The target is a DinB family protein from Streptosporangiaceae.

Target sequence: MTSPRELPADVAHVQDMRDFAAYLEIMADDFDADRADWERQRREGKQFVDGRWSSMYVGDFLRTWAAWLADGCLREGAPVKDDVDPLTWQSLALQIHVAHLYE

Starting minibinder sequence: MPTREEQYRYKAVRLFRMVEEAAAEGISVEEYVRRLGFGGEFVEYQKLIERAYRARSKEEIEEAAKVASKYPRYRGIFEAAVRYLESR

A model of the two together, with the target as the first chain:
């Protein structure tokens, strides 16, 4: 039986600025790999391949991050994002983790 | 650089995958995405995507589309989702 969702391992290990910088590099590498895999499959003629990241470019990623903050942190009566207040290096990493999946 | 249509189709397919992943865990798509930290309009939108994905008739898709029009952020993605479902 699968346990309830927990913090991602990469996020759980983020404690300070150095950890956060390393986390960003991990996320950047994952994005590059995701886009390369998506592009490869498209070239092979696969028409409905998706990826792990919700956004295909930085502008959409930033808008998606803002949308999540508005829905979870700023929306009246629904402080569903207790894990990102107060702001810490870990909670910032969590925001990025959610934003790369959010819509 | 991806086209707007490619971006919307990409996002639509991702949302269908979430429906399948929730089903594999035996939970609602709403519960699944709330566990990921989603809330607000996205949760209601994902439920509409699930309705369209599981629809058995064009009328059911049209009903979901009428409700989806209330969410401007997601309208283009929903339209791409419908086109995807019609083409599979």
């Amino acid at each position: 039986m699968t346990s309830p969702r927990e913090l991602p391992a990469d996020v759980a290990h983020v404690q300070d600025m150095r950890d956060f910088a390393a986390y960003l590099e991990i996320m950047a590498d994952d994005f590059d790999a995701d886009r390369a895999d998506w592009e490869r499959q498209r070239r092979e003629g696969k028409q409905f391949v998706d990826g792990r990241w919700s956004s295909m470019y930085v502008g959409d990623f930033l808008r998606t991050w803002a949308a999540w903050l508005a829905d979870g942190c700023l929306r009246e009566g629904a402080p569903v994002k207790d894990d990102v207040d107060p702001l810490t290096w870990q909670s910032l990493a969590l925001q990025i983790h959610v934003a790369h999946l959010y819509e | 650089m991806p086209t707007r249509e490619e971006q919307y189709r990409y996002k639509a397919v991702r949302l269908f995958r979430m429906v399948e992943e929730a089903a594999a865990e035996g939970i609602s798509v709403e519960e699944y995405v709330r566990r990921l930290g989603f809330g607000g309009e996205f949760v209601e939108y994902q439920k509409l995507i699930e309705r369209a994905y599981r629809a058995r008739s064009k009328e059911e898709i049209e009903e979901a589309a009428k409700v989806a029009s209330k969410y401007p952020r997601y309208r283009g993605i929903f339209e791409a989702a419908v086109r995807y479902l019609e083409s599979r």

Every structure and outcome here is a computed prediction, not a measurement.

## Q7M

The binder's Q7, in helix 1, rests against the target's M56 and Y57. What does Q7M do here?

Predicted binding is about the same. Methionine meets the same residues, suggesting that either side chain can cover this patch. The starting design remains the running best.

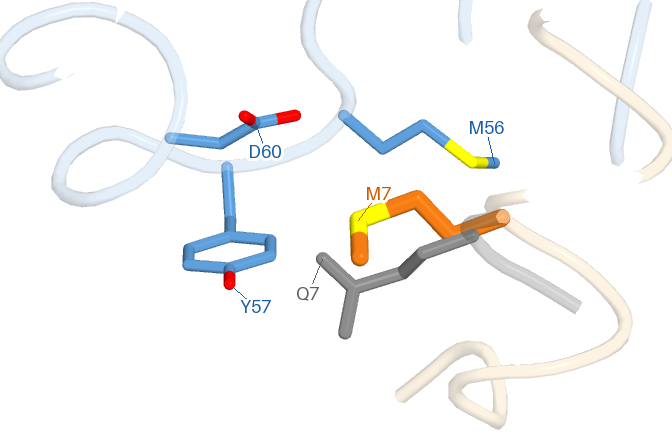
Q7M beside target M56, Y57 and D60, with the old side chain gray, the new one orange and target residues blue. These views use one predicted model apiece and draw its polar contacts as dashes; the text goes by what most predictions agree on, which may be fewer bonds.

## R73I

In helix 5, binder R73 hydrogen-bonds to target T64 and the backbone of E103, and touches A67. How does R73I fare?

The mutant underperforms in silico and is dropped. It cannot be placed reliably on the target, perhaps because isoleucine's side chain offers no hydrogen bonds.

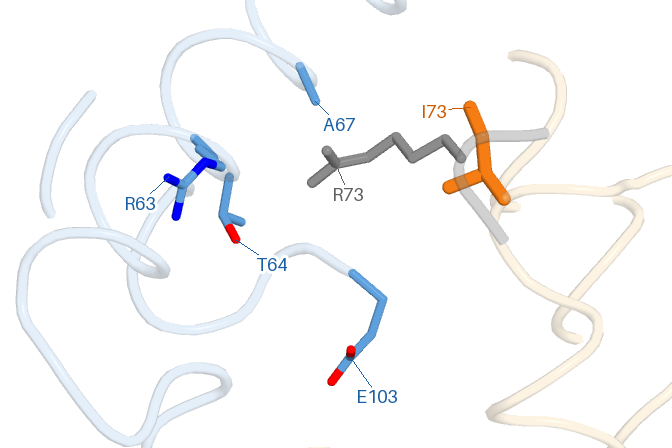
R73I near target R63, T64, A67 and E103.

## E6Y/R17Y

Along helix 1, binder E6 forms a salt bridge with target R42, while binder R17 forms one with target D50 and hydrogen-bonds to G51's backbone. What follows from E6Y/R17Y?

A large predicted loss follows, leaving the running best unchanged. No trustworthy complex emerges. Removing the charge pairs is a likely cause, though neither mutation can be blamed alone.

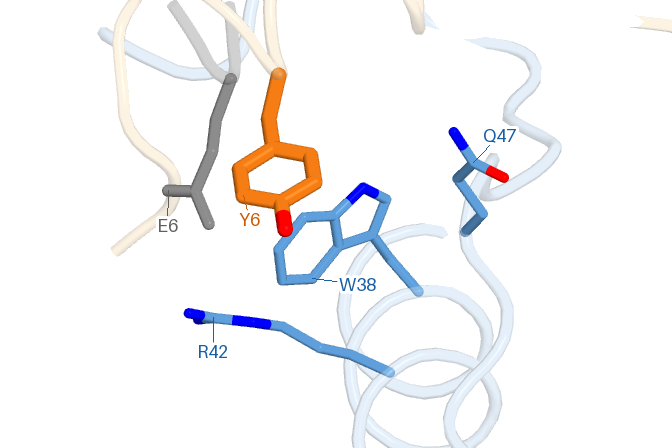
E6Y near target W38, R42 and Q47.

## G37S/F38Y

In a binder loop, G37 grazes target W68, and F38 lies against target L101 and Y102. What happens when G37S/F38Y adds hydroxyl groups?

Computed binding hardly moves, and the pair is not kept. The serine hydrogen-bonds to target R5, while the tyrosine bonds to L101's backbone and touches Y102 and E103. Binder K11 loses its salt bridge to target E103, possibly offsetting these additions.

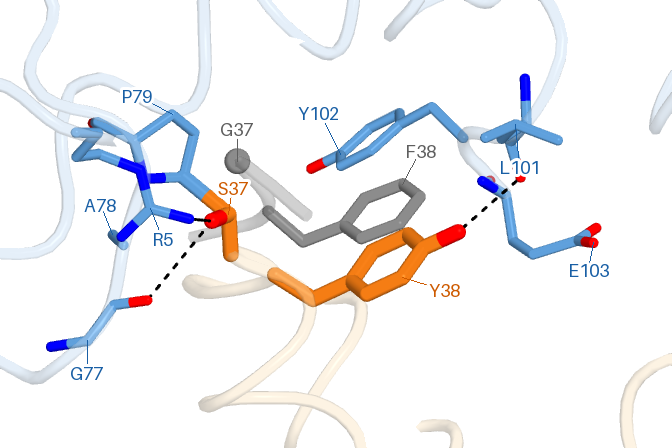
G37S/F38Y with target residues including R5, L101, Y102 and E103.

## L15M/R17E

Binder L15, in helix 1, only brushes target E103, while binder R17 pairs with target D50. Where does L15M/R17E take the design?

Predicted binding is weaker, so the mutant is set aside. Its placement is uncertain. Glutamate would plausibly repel D50, although the methionine's share is unknown.

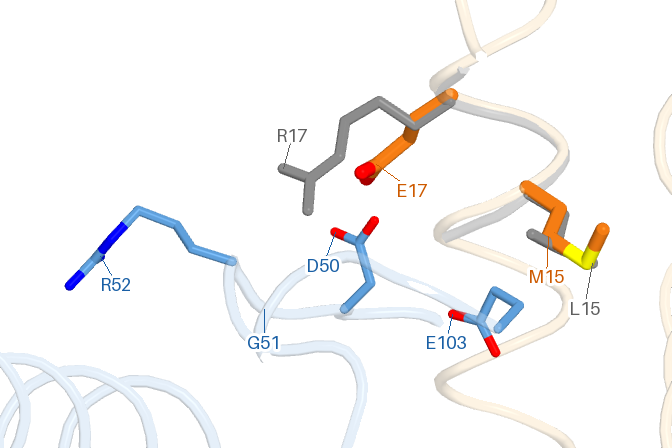
L15M/R17E overlaid on the earlier design's pose, with target D50, G51, R52 and E103.

## P2L/Q7M

Binder P2, in the opening loop, touches target M56, and binder Q7 touches both M56 and Y57. Does P2L/Q7M make a difference?

The prediction stays roughly level, and the running best stands. Leucine reaches target W38, M56 and Y57, with a backbone hydrogen bond to Y57, but methionine keeps only Y57. Binder R14 also stops resting on target D50, so gains and losses may cancel.

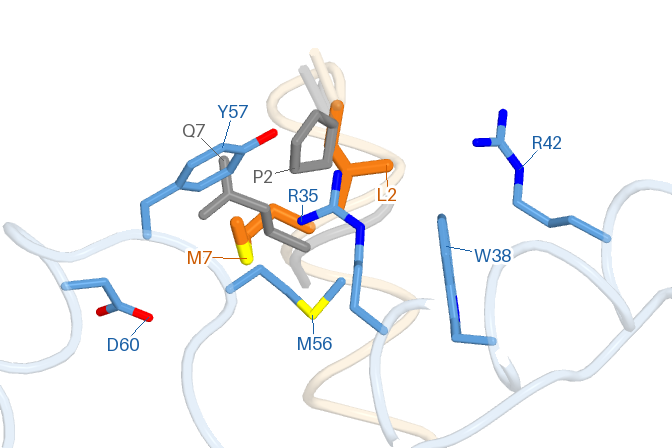
P2L/Q7M with target residues including W38, M56 and Y57.

## K11M

From helix 1, binder K11 forms salt bridges with target D60 and E103 and hydrogen-bonds to S54's backbone. What comes of K11M, which keeps a long side chain without the charge?

Computed binding goes down, and lysine stays. There is no dependable structure to inspect, but the result suggests that this acidic patch favors a positive hydrogen-bond donor.

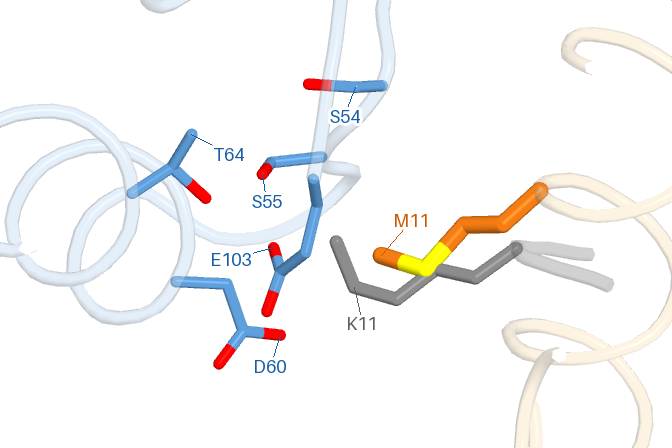
K11M near target S54, S55, D60, T64 and E103.

## R17E/I77N

Binder R17 engages target D50 and G51, while binder I77, in helix 5, just reaches target E103. How does R17E/I77N compare?

It underperforms badly in silico and is discarded, with no convincing arrangement on the target. Every mutant replacing R17 has lost ground, which points to its salt bridge, but each carries a second mutation.

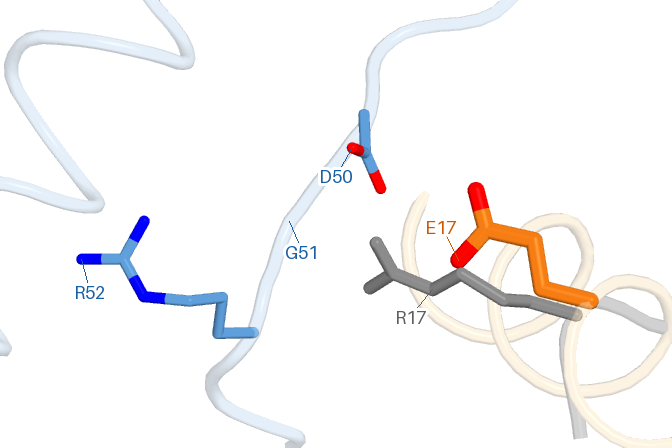
R17E near target D50, G51 and R52.

## R73G

R73G removes the binder side chain that contacts target T64, A67 and E103. What is the effect?

The result is a predicted loss, and arginine is retained. The mutant's position on the target is unresolved. Since both glycine and isoleucine fall short, the missing hydrogen bonds offer a shared explanation.

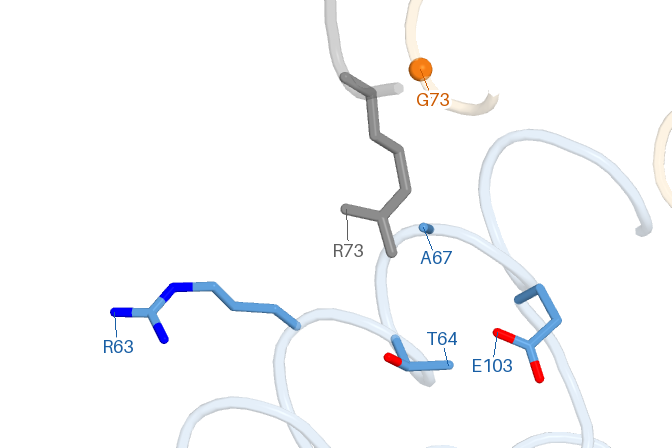
R73G near target R63, T64, A67 and E103.

## L15Q/E41K

Binder L15 skims target E103, and binder E41, in helix 3, lightly touches target D71 and R75. What should we expect from L15Q/E41K?

Predicted binding is much stronger, making this the running best. Glutamine hydrogen-bonds to E103, although binder K11 loses its salt bridge there, and the new lysine only grazes D71. A polar donor and a positive charge probably suit these acidic neighbors, but their contributions cannot be separated.

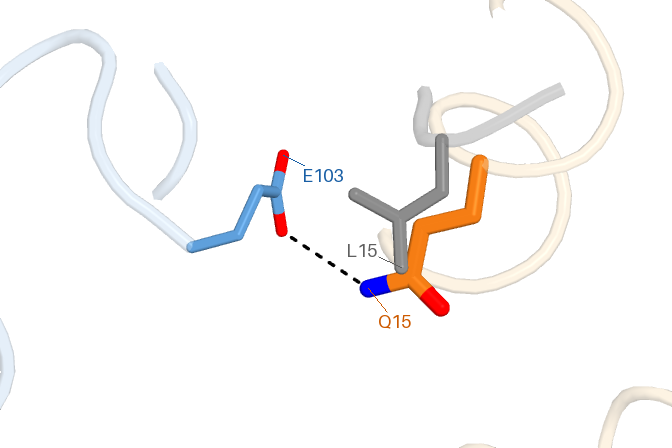
L15Q beside target E103.

## F38L/Y45M

Binder F38 now sits against target Y102 and E103, while binder Y45, in helix 3, has no consistent partner. How does the design respond to F38L/Y45M?

Computed binding goes up, and both mutations join the running best. Leucine settles against target L101 and Y102, and methionine against E103. Binder P2 gains contacts with target W38 and Y57, while binder K11 loses its bridge to D60. Together, the slimmer side chains may fit better around the target's C-terminus.

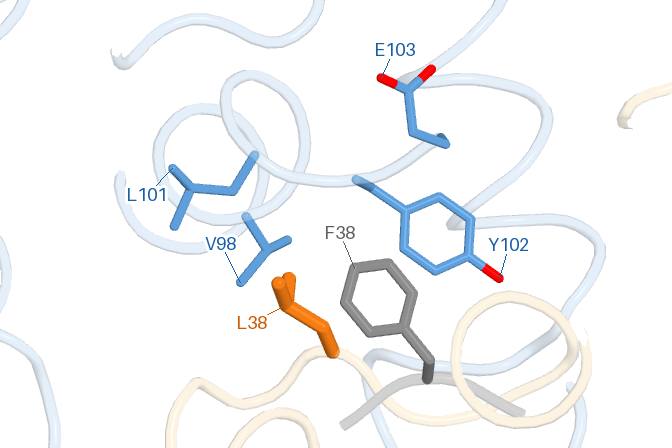
F38L near target V98, L101, Y102 and E103.

## I77T

In the running best, binder I77 lies against target E103. What does the smaller, polar side chain of I77T bring?

It brings a predicted loss, so isoleucine stays. Threonine scarcely reaches E103, and among other shifts, binder K11 trades its salt bridge with E103 for one with D60. Isoleucine's bulk may help hold the target's last residue in place.

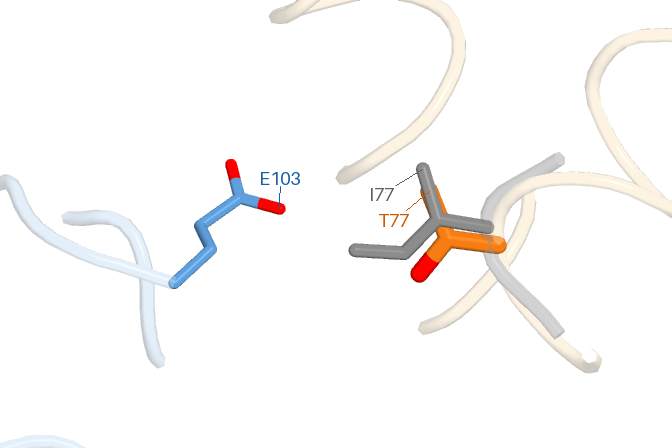
I77T beside target E103.

## Y10S

Binder Y10, in helix 1, touches target W38, D50, G51, W53 and M56, and hydrogen-bonds to W53's backbone. What happens when Y10S takes away the ring?

The mutant outperforms the running best in silico and replaces it. Serine hydrogen-bonds to target W38 and V49's backbone. Some packing is lost elsewhere, but binder R9, R14 and G37 gain hydrogen bonds to target Q47, L101 and W68, respectively. A smaller residue may let the binder seat itself more favorably.

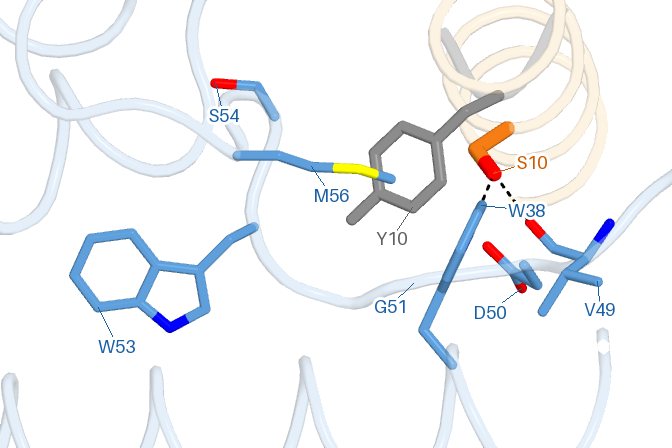
Y10S with target residues including W38, V49, W53 and M56.

## E6Y/G39Q

Binder E6 touches target W38 and pairs with R42, while the backbone of binder loop residue G39 hydrogen-bonds to target Y102. How does E6Y/G39Q turn out?

Computed binding drops sharply, and the pair is rejected. Tyrosine contacts target W38, R42, Q47 and V49 but forms no salt bridge. Glutamine touches target P79 and V80, and Y102 bonds instead to the backbones of binder K41 and F42. The lost charge pair, a rearranged loop or both could be responsible.

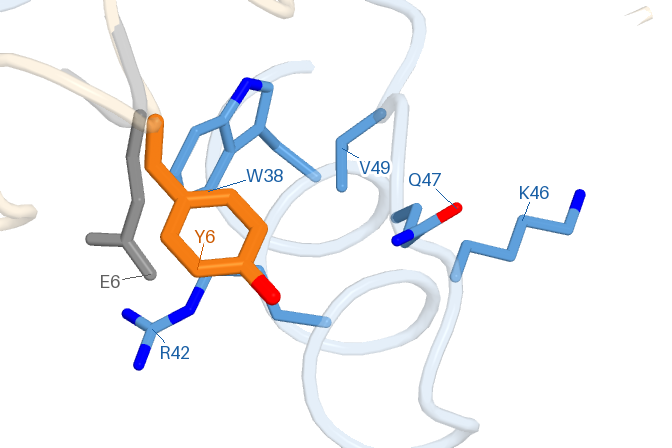
E6Y near target W38, R42, K46, Q47 and V49.

## Y84V

Binder Y84, in helix 5, leans on target F48. Does Y84V change the picture?

Predicted binding holds about steady, and tyrosine is kept. Contacts shift along binder helix 1, but valine still meets F48, so an aromatic ring seems unnecessary here.

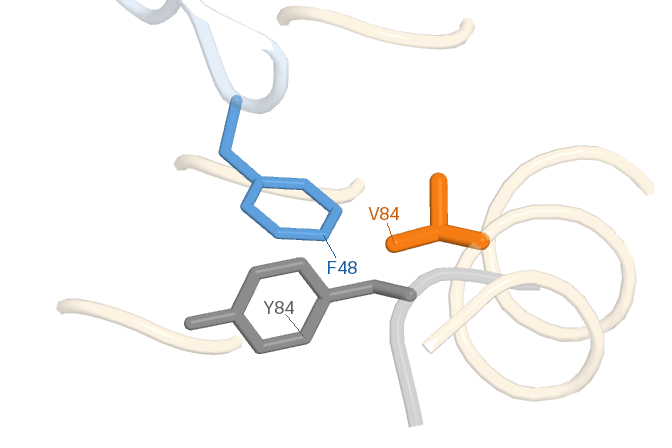
Y84V beside target F48.

## S87H

Near the end of helix 5, binder S87 makes glancing contact with target F48. What does S87H do?

It makes little difference in silico and is not adopted. Histidine finds no lasting partner, consistent with a position at the interface's edge.

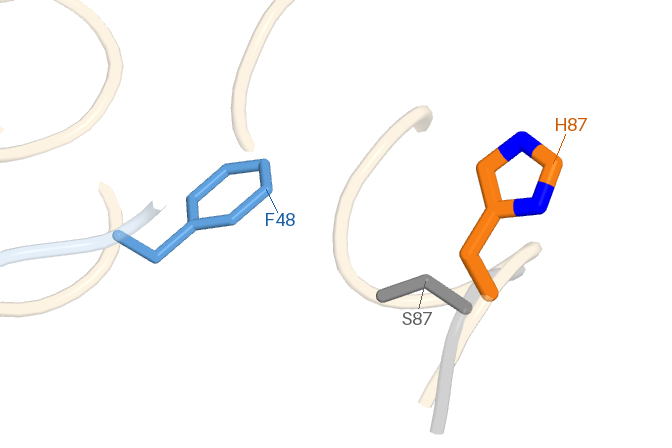
S87H near target F48.

## R34Q/K41V

Binder R34, in helix 2, sits near the similarly charged target R75, and binder K41 rests on target D71. Where does R34Q/K41V leave us?

Computed binding is essentially unchanged, and the running best stands. Glutamine has no stable target contact, while valine only brushes target D71 and Y102. Relieved repulsion may balance lost contact, or neither may matter much.

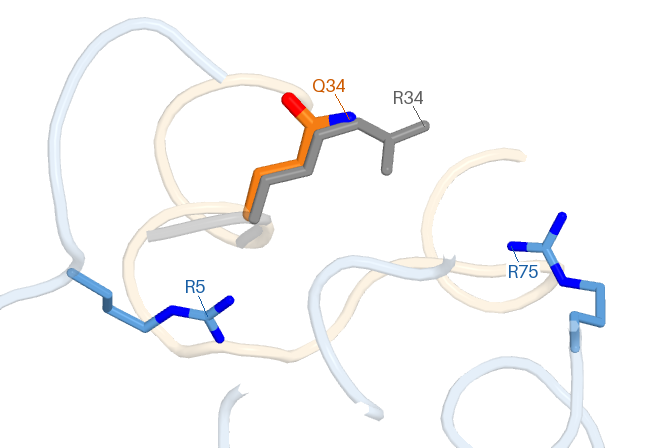
R34Q near target R5 and R75.

## What this target wants

The best design overall carries Y10S/L15Q/F38L/E41K/Y45M, with a confidently modelled interface and much stronger predicted binding than the start.

Final sequence: MPTREEQYRSKAVRQFRMVEEAAAEGISVEEYVRRLGLGGKFVEMQKLIERAYRARSKEEIEEAAKVASKYPRYRGIFEAAVRYLESR

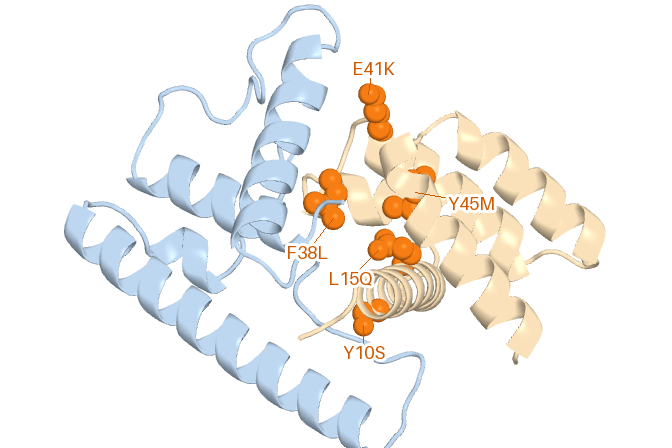
The final complex, with the target pale blue, the binder pale orange and side chains that differ from the start as orange spheres.

The predictions favor complementary charges along binder helix 1: E6 facing target R42, K11 and R14 facing E103, and R17 facing D50. At binder position 10, they prefer a small hydrogen-bonding serine to tyrosine.

Around the target's C-terminus, they favor the binder's polar Q15 and packing from its L38, F42, M45, Y74 and I77, with G39's backbone bonding to target Y102. The support for Q15 with K41, and for L38 with M45, comes only in pairs. Binder positions 7, 84 and 87 tolerate the replacements tried.

The predictions argue against neutralizing binder K11, replacing R73 with isoleucine or glycine, or shrinking I77 to threonine. Paired mutations also caution, less directly, against giving up the charges of binder E6 and R17.